The starting design was a 117-residue nanobody directed at a DUF2750 domain-containing protein from Priestia flexa. All structures were models, and computation alone decided whether a change strengthened binding, weakened it or left it intact.

Target sequence: MNEREFTSLINSPADVRYNYFIKRVADYEEVWVIVDENNNVMLTKDDEGRDLIPMWPFKAFADYCIEESMINCSSEAIDLSEFMDEFLPDIENYEILPSVFWNLEDSGVLTVKDLLRDLNNELLSYK

Starting design: QVQLVESGGGLVQAGGSLRLSCAASGIILSGASVAWYRQDPGKQRALVARILASDLANYDDSVKGRFTISRDNAKNTVHLQMNSLKPEDTAVYYCNAFNSKTRVNYWGQGTQVTVSS

This is the structural model for those sequences.
């Protein structure tokens, strides 16, 4: 991905980034999260105090969001089947919401059920 | 029949350490998400730490850096190492296991942790 494409996407509205996430994740079959050196996954909070887990379609976008204050953090890929079959049900059970394609300002925040629905619908075009 | 049995609780002085264990039968923990919750009298259970089936972990802010969750798959056991204990860590600690494929939660009966000043 070239620098112009990267900059255009990172600055796009959250709904555009969400649609991009769905298409690219269904195609490339991996999802990126940020972890620390001990495999602790990064969480954020919204204004209502809900726990959010940021996730990205490519490593470069996750890496962009690793701020200098986040010592010893890195991006890690989750295989799409593990993401849908294990990771998403886990975070749903613990009342954590997906924060899709966070760009340091906003993201697409939605339920696990809605995210799974959209991913399954997109995957129908590849199977 | 699934059973989770917590052990390792007790009385400890502030600054001390305890290691909680959650031993399982009837469920294989290496394929499950496991969490530790605490319950204060008259309050709802609150998450302390969890380790997902993927081995990604997360901690409540109040215990981050002091507590560590880990697996011992050979013994079908999950541990919570509790260091630098404070009086406010006093609570009943519960083990929870969740199988993401069956969507079923299991709970242990709890172990008391008491931290004296």
């Amino acid at each position: 991905m070239n620098e112009r494409e990267f900059t255009s996407l990172i600055n796009s509205p959250a709904d555009v980034r969400y649609n991009y996430f769905i298409k690219r994740v269904a195609d490339y079959e991996e999802v990126w999260v940020i972890v620390d050196e001990n495999n602790n996954v990064m969480l954020t909070k919204d204004d209502e105090g809900r726990d959010l887990i940021p996730m990205w379609p490519f490593k470069a976008f996750a890496d962009y969001c690793i701020e200098e204050s986040m010592i010893n953090c890195s991006s890690e890929a989750i295989d799409l089947s593990e993401f849908m079959d294990e990771f998403l049900p886990d975070i749903e059970n613990y009342e954590i919401l997906p924060s899709v394609f966070w760009n340091l300002e906003d993201s697409g925040v939605l339920t696990v059920k809605d995210l799974l629905r959209d991913l399954n619908n997109e995957l129908l075009s590849y199977k | 029949q699934v059973q989770l049995v917590e052990s390792g609780g007790g009385l400890v002085q502030a600054g001390g350490s305890l290691r909680l264990s959650c031993a399982a039968s009837g469920i294989i923990l290496s394929g499950a998400s496991v969490a530790w919750y605490r319950q204060d009298p008259g309050k709802q259970r609150a998450l302390v730490a969890r380790i997902l089936a993927s081995d990604l972990a997360n901690y409540d802010d109040s215990v981050k850096g002091r507590f560590t969750i880990s697996r011992d798959n050979a013994k079908n056991t999950v541990h919570l190492q509790m260091n630098s204990l404070k009086p406010e860590d006093t609570a009943v600690y519960y083990c929870n296991a969740f199988n993401s494929k069956t969507r079923v939660n299991y709970w242990g009966q709890g172990t008391q942790v008491t931290v004296s000043s």

Residues are numbered sequentially along each chain, not by an antibody scheme. The nanobody sat against a helical stretch of the target and the loop residues nearby. Target Tyr94 was central, surrounded by binder Ser33 and Ala35 of CDR1, framework Tyr37, and Arg50 and Leu52 of CDR2, and hydrogen-bonded to Asn96 of CDR3. Further along CDR2, the backbone of Ala57 paired with that of target Asn39 and Val41. In CDR3, Phe98, Arg103 and Asn105 met the helical target residues Pro89, Asp90, Glu92 and Asn93.

Each step was applied to the working design, the best one found up to that point, and compared with it.

## Step 1: Arg50Lys

The replacement Arg50Lys in CDR2 was expected to give a much weaker binder. Arginine had rested against target Tyr94 and Ile96, whereas the lysine variant could not be placed reliably on the target. Both residues are positive, so charge alone was evidently insufficient. The flat guanidinium group of arginine may have offered a packing surface that lysine lacks.

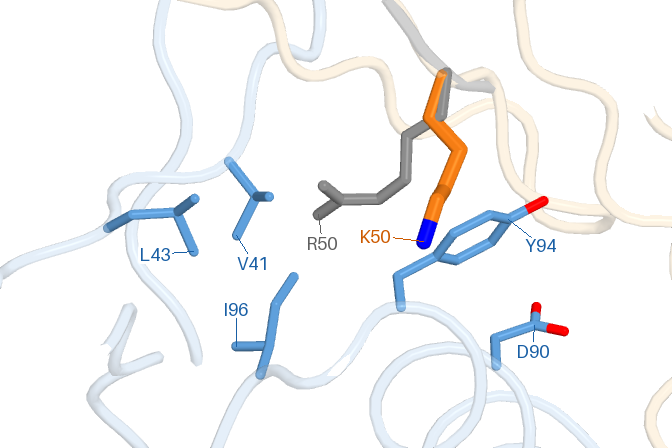
Arg50Lys overlaid on the earlier pose, with the old side chain in gray, the new one in orange, and target Val41, Leu43, Asp90, Tyr94 and Ile96 in blue. Each close-up shows one of several predicted models, with close polar atoms joined by dashes; some don't hold up in repeat predictions, and the text doesn't count them.

## Step 2: Arg50His

With Arg50His, the design performed about as well in silico as before. Histidine kept the contact with target Tyr94 but lost the one with Ile96. That a flat, largely uncharged ring could stand in for arginine suggested that shape mattered more here than charge. With no clear gain, arginine was retained.

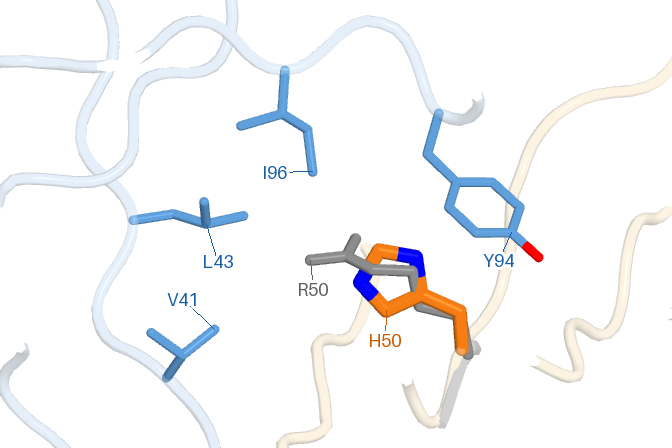
Arg50His beside target Val41, Leu43, Tyr94 and Ile96.

## Step 3: Arg103Met

Arg103Met, in CDR3, underperformed badly in silico. The arginine had lain against target Pro89 and formed a salt bridge with Glu92, and without it no dependable binding mode emerged. Methionine preserves a long, flexible chain but cannot pair with a carboxylate, so the charged tip was probably important at this acidic part of the helix.

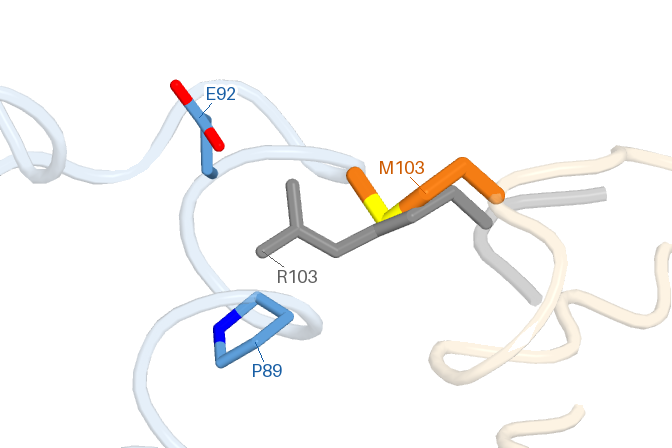
Arg103Met with target Pro89 and Glu92.

## Step 4: Ala57Lys

The CDR2 replacement Ala57Lys produced what was expected to be a stronger binder. The backbone hydrogen bonds to target Asn39 and Val41 persisted, while lysine added a hydrogen bond to the backbone of Asn38 and leaned against Asn40. Its length and terminal amine probably let it reach parts of this polar loop that alanine could not. Lys57 entered the working design.

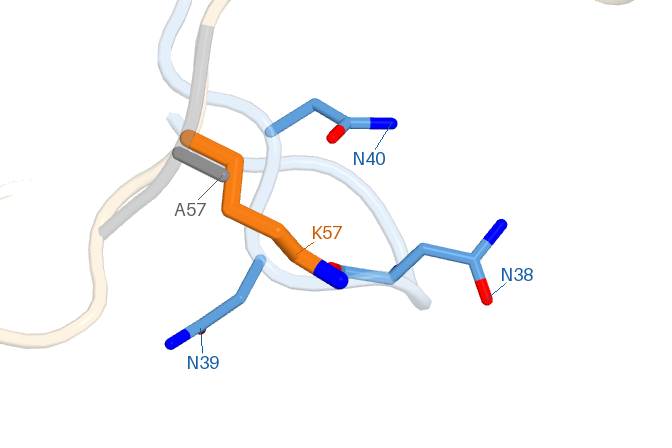
Ala57Lys at the target loop bearing Asn38, Asn39 and Asn40.

## Step 5: Ala35Tyr

Ala35Tyr, in CDR1, led to a far weaker predicted binder. The alanine methyl group had sat directly against target Tyr94, and the variant had no well-defined position on the target. A plausible reading is that the new ring occupied space needed by the target's own tyrosine.

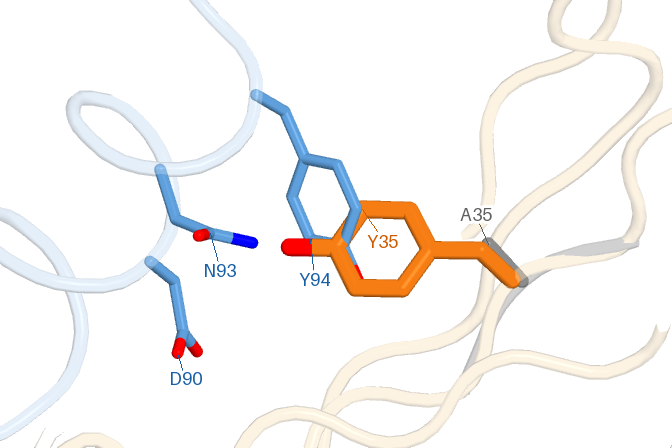
Ala35Tyr superimposed on the earlier pose, near target Asp90, Asn93 and Tyr94.

## Step 6: Phe98Leu

After Phe98Leu in CDR3, the design underperformed by a wide margin in silico. Phenylalanine had covered target Pro89, Asp90 and Asn93, but with leucine the complex could not be modelled with confidence. Leucine is also hydrophobic, so the broad aromatic face, well suited to lying against a proline ring, was probably what counted.

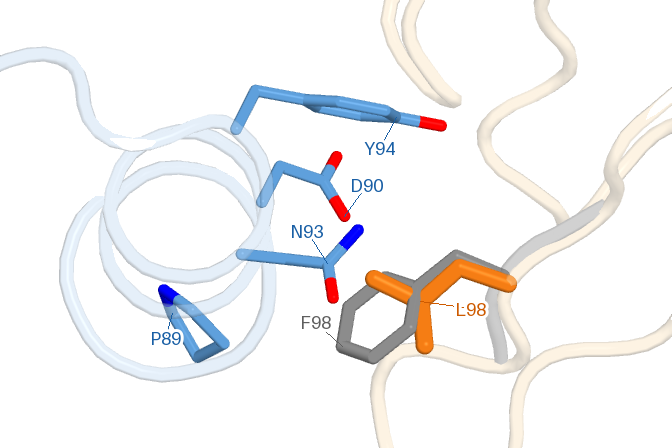
Phe98Leu overlaid on the earlier pose, with target Pro89, Asp90, Asn93 and Tyr94.

## Step 7: Leu52Asp

The variant carrying Leu52Asp in CDR2 was expected to be a much weaker binder. Leucine had nestled among target Phe87, Asp90 and Tyr94, and the aspartate version found no convincing fit. The replacement likely removed nonpolar contact with the aromatic rings while bringing a negative charge close to that of Asp90.

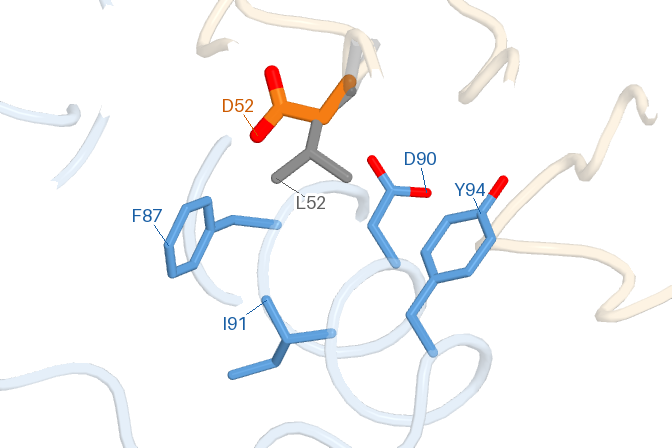
Leu52Asp set on the earlier pose, among target Phe87, Asp90, Ile91 and Tyr94.

## Step 8: Ala35Trp

Ala35Trp fell far short of the working design in silico. As with tyrosine at this CDR1 position, alanine's close contact with target Tyr94 gave way to an uncertain binding mode. The two results together suggested that there was no room here for an aromatic ring.

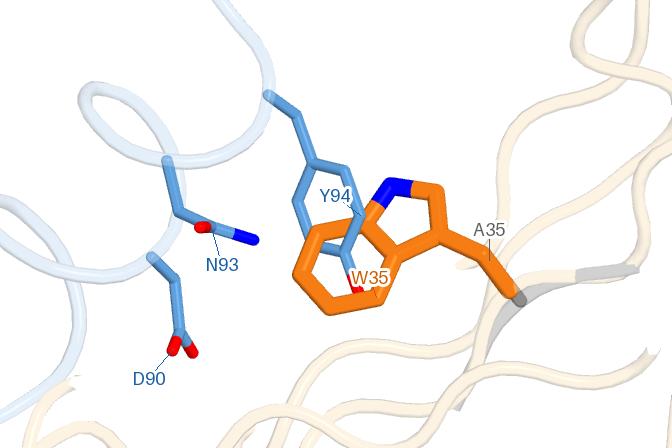
Ala35Trp superimposed on the earlier pose, beside target Asp90, Asn93 and Tyr94.

## Step 9: Tyr59Trp

Introducing Tyr59Trp in CDR2 gave a design expected to be a weaker binder. Tryptophan touched target Asn40 just as tyrosine had, so the larger ring gained no new partner. Elsewhere, binder Arg50 lost a hydrogen bond that it made to the backbone of target Tyr94 in the working design. The added bulk may have disturbed this neighboring arrangement.

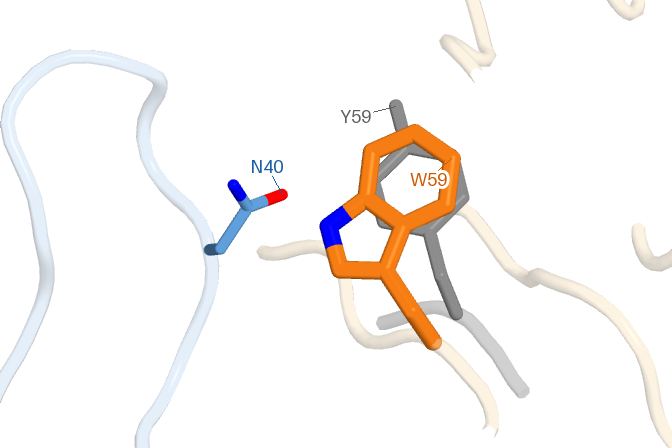
Tyr59Trp next to target Asn40.

## Step 10: Ser33Ala

Ser33Ala, in CDR1, outperformed the working design in silico. Alanine stayed against target Tyr94 but gave up serine's hydrogen bond to Asp90, and binder Lys57 lost its contact with target Asn40. These losses did not explain the gain. One possibility is that a small nonpolar group suited the space beside the tyrosine ring better than a hydroxyl, which must shed water on burial. Ala33 was carried forward.

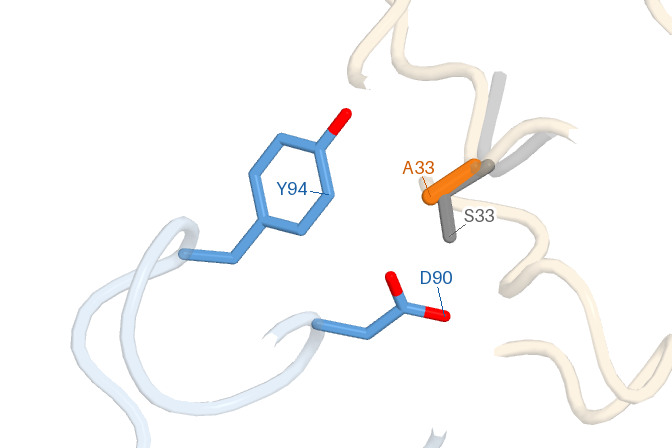
Ser33Ala with target Asp90 and Tyr94.

## Step 11: Ala33Trp

At the same position, Ala33Trp was expected to yield a far weaker binder. Alanine had fitted against target Tyr94, whereas the tryptophan variant lacked a reliable placement. Since serine and alanine had both been accommodated, the indole was probably too large, as it appeared to be at position 35.

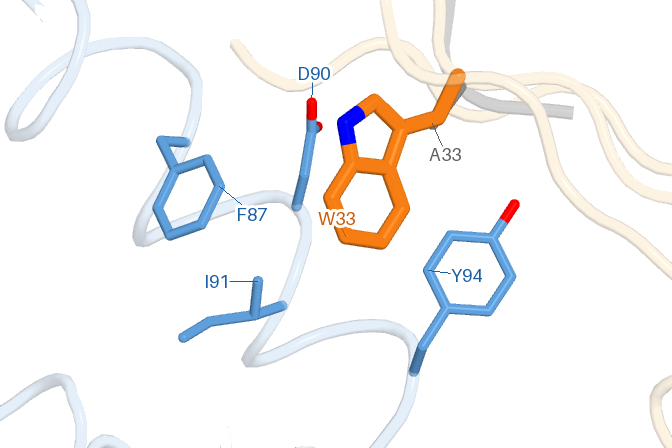
Ala33Trp near target Phe87, Asp90, Ile91 and Tyr94.

## Step 12: Ala53Lys

The CDR2 replacement Ala53Lys underperformed markedly in silico. Lysine kept alanine's contact with target Glu86 and its backbone hydrogen bond to Asp90, and added a salt bridge to Glu86. Binder Lys57 also regained contact with target Asn40, and binder Phe98 reached target Tyr94. The contacts did not account for the decline, which showed that an extra salt bridge need not improve a prediction.

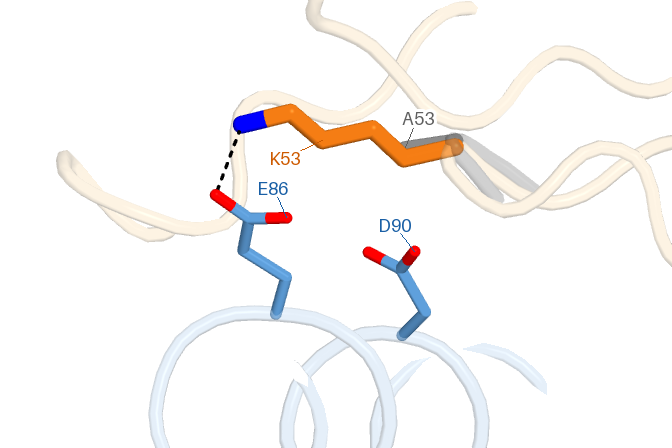
Ala53Lys with target Glu86 and Asp90.

## Step 13: Phe98Leu and Arg103Asn

Made together in CDR3, Phe98Leu and Arg103Asn resulted in a much weaker predicted binder. Phenylalanine had spanned target Pro89, Asp90 and Asn93, with arginine also against Pro89, and the double variant could not be positioned with any certainty. Phe98Leu had already been very damaging alone in an earlier working design. Asparagine did not rescue it, but its own effect could not be separated.

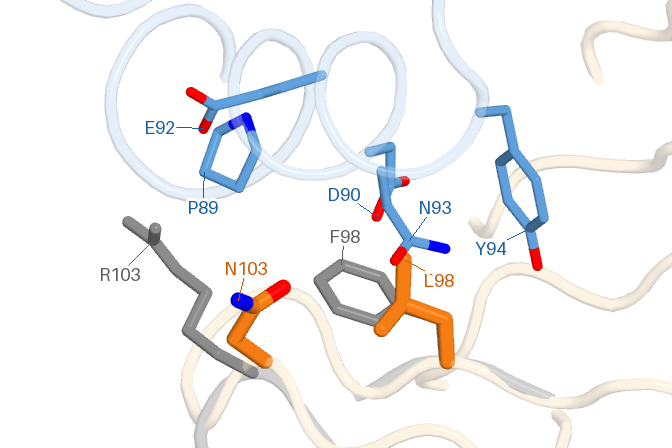
Phe98Leu and Arg103Asn overlaid on the earlier pose, with target Pro89, Asp90, Glu92, Asn93 and Tyr94.

## Step 14: Lys57Val

With Lys57Val in CDR2, the design underperformed heavily in silico. The backbone pairing with target Asn39 and Val41 survived, but the hydrogen bond to the Asn38 backbone disappeared, and the packing shifted from Asn39 to Asn40. Neither valine nor the original alanine has a side chain that can donate a hydrogen bond, which may be why lysine fared better than both.

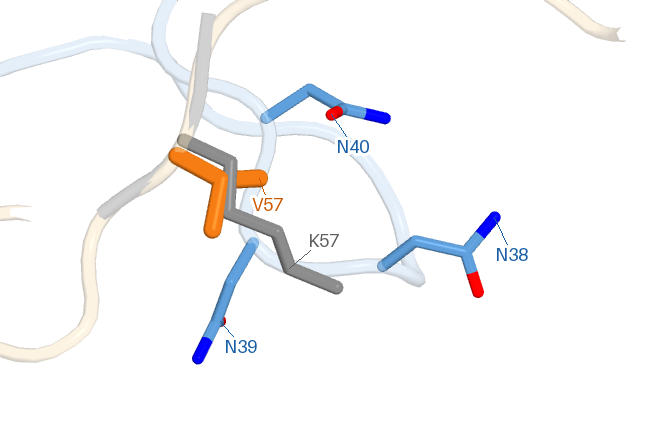
Lys57Val beside target Asn38, Asn39 and Asn40.

## Step 15: Arg50Tyr and Tyr59Leu

The paired CDR2 replacements Arg50Tyr and Tyr59Leu gave a design expected to be a stronger binder. Tyr50 kept the contact with target Ile96 but lost arginine's salt bridge to target Asp51, along with its packing and hydrogen bond at Tyr94. Leu59 only grazed target Asn40, against which tyrosine had rested.

Around them, binder Leu47 of the framework came against target Tyr94, Lys57 regained Asn40, and Asn58 formed a hydrogen bond to the backbone of target Val41, although Leu56 lost contact with that valine. A flat ring at 50 and less bulk at 59 may have let the surfaces settle together differently, but neither replacement was tested alone, so the credit belonged to the pair. Both were kept.

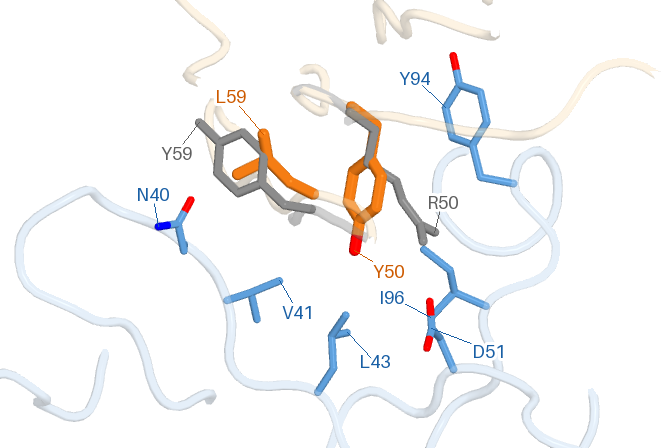
Arg50Tyr and Tyr59Leu with target Asn40, Val41, Leu43, Asp51, Tyr94 and Ile96.

## The final design

The best design overall carried Ser33Ala, Arg50Tyr, Ala57Lys and Tyr59Leu. It far outperformed the starting design in silico, and its interface was predicted with confidence. At the edges of that interface, binder Asp61 formed a salt bridge with target Lys45, while binder Asp55 and Ser100 made hydrogen bonds with target Asn39 and Asp85, respectively.

Final design: QVQLVESGGGLVQAGGSLRLSCAASGIILSGAAVAWYRQDPGKQRALVAYILASDLKNLDDSVKGRFTISRDNAKNTVHLQMNSLKPEDTAVYYCNAFNSKTRVNYWGQGTQVTVSS

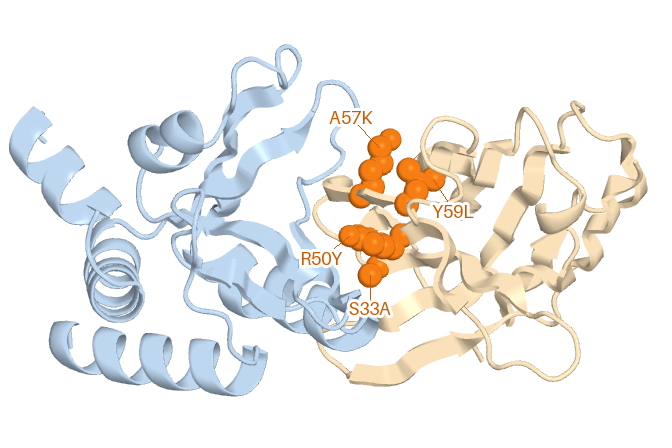
The final complex, with the target in pale blue, the binder in pale orange, and side chains that differ from the start as orange spheres.

## What the predictions favored

Above all, the predictions favored a close-fitting pocket for target Tyr94: small residues at binder positions 33 and 35, lined by Tyr37, Leu47 and Leu52, with Asn96 providing a hydrogen bond. Along the same helical stretch, they favored nonpolar Leu52 by target Phe87, aromatic Phe98 over Pro89, and positive Arg103 near Glu92.

At the target's asparagine-rich loop, they favored backbone pairing reinforced by the long, hydrogen-bonding side chain of Lys57. Position 50 appeared to suit a flat side chain without needing a charge, and did best as tyrosine accompanied by leucine at 59.

The predictions argued against bulky aromatics at 33 and 35, tryptophan at 59, aspartate at 52, valine at 57, leucine at 98 and methionine at 103. Lysine was disfavored at both 50 and 53, so acidic target residues nearby were not enough to justify a positive charge.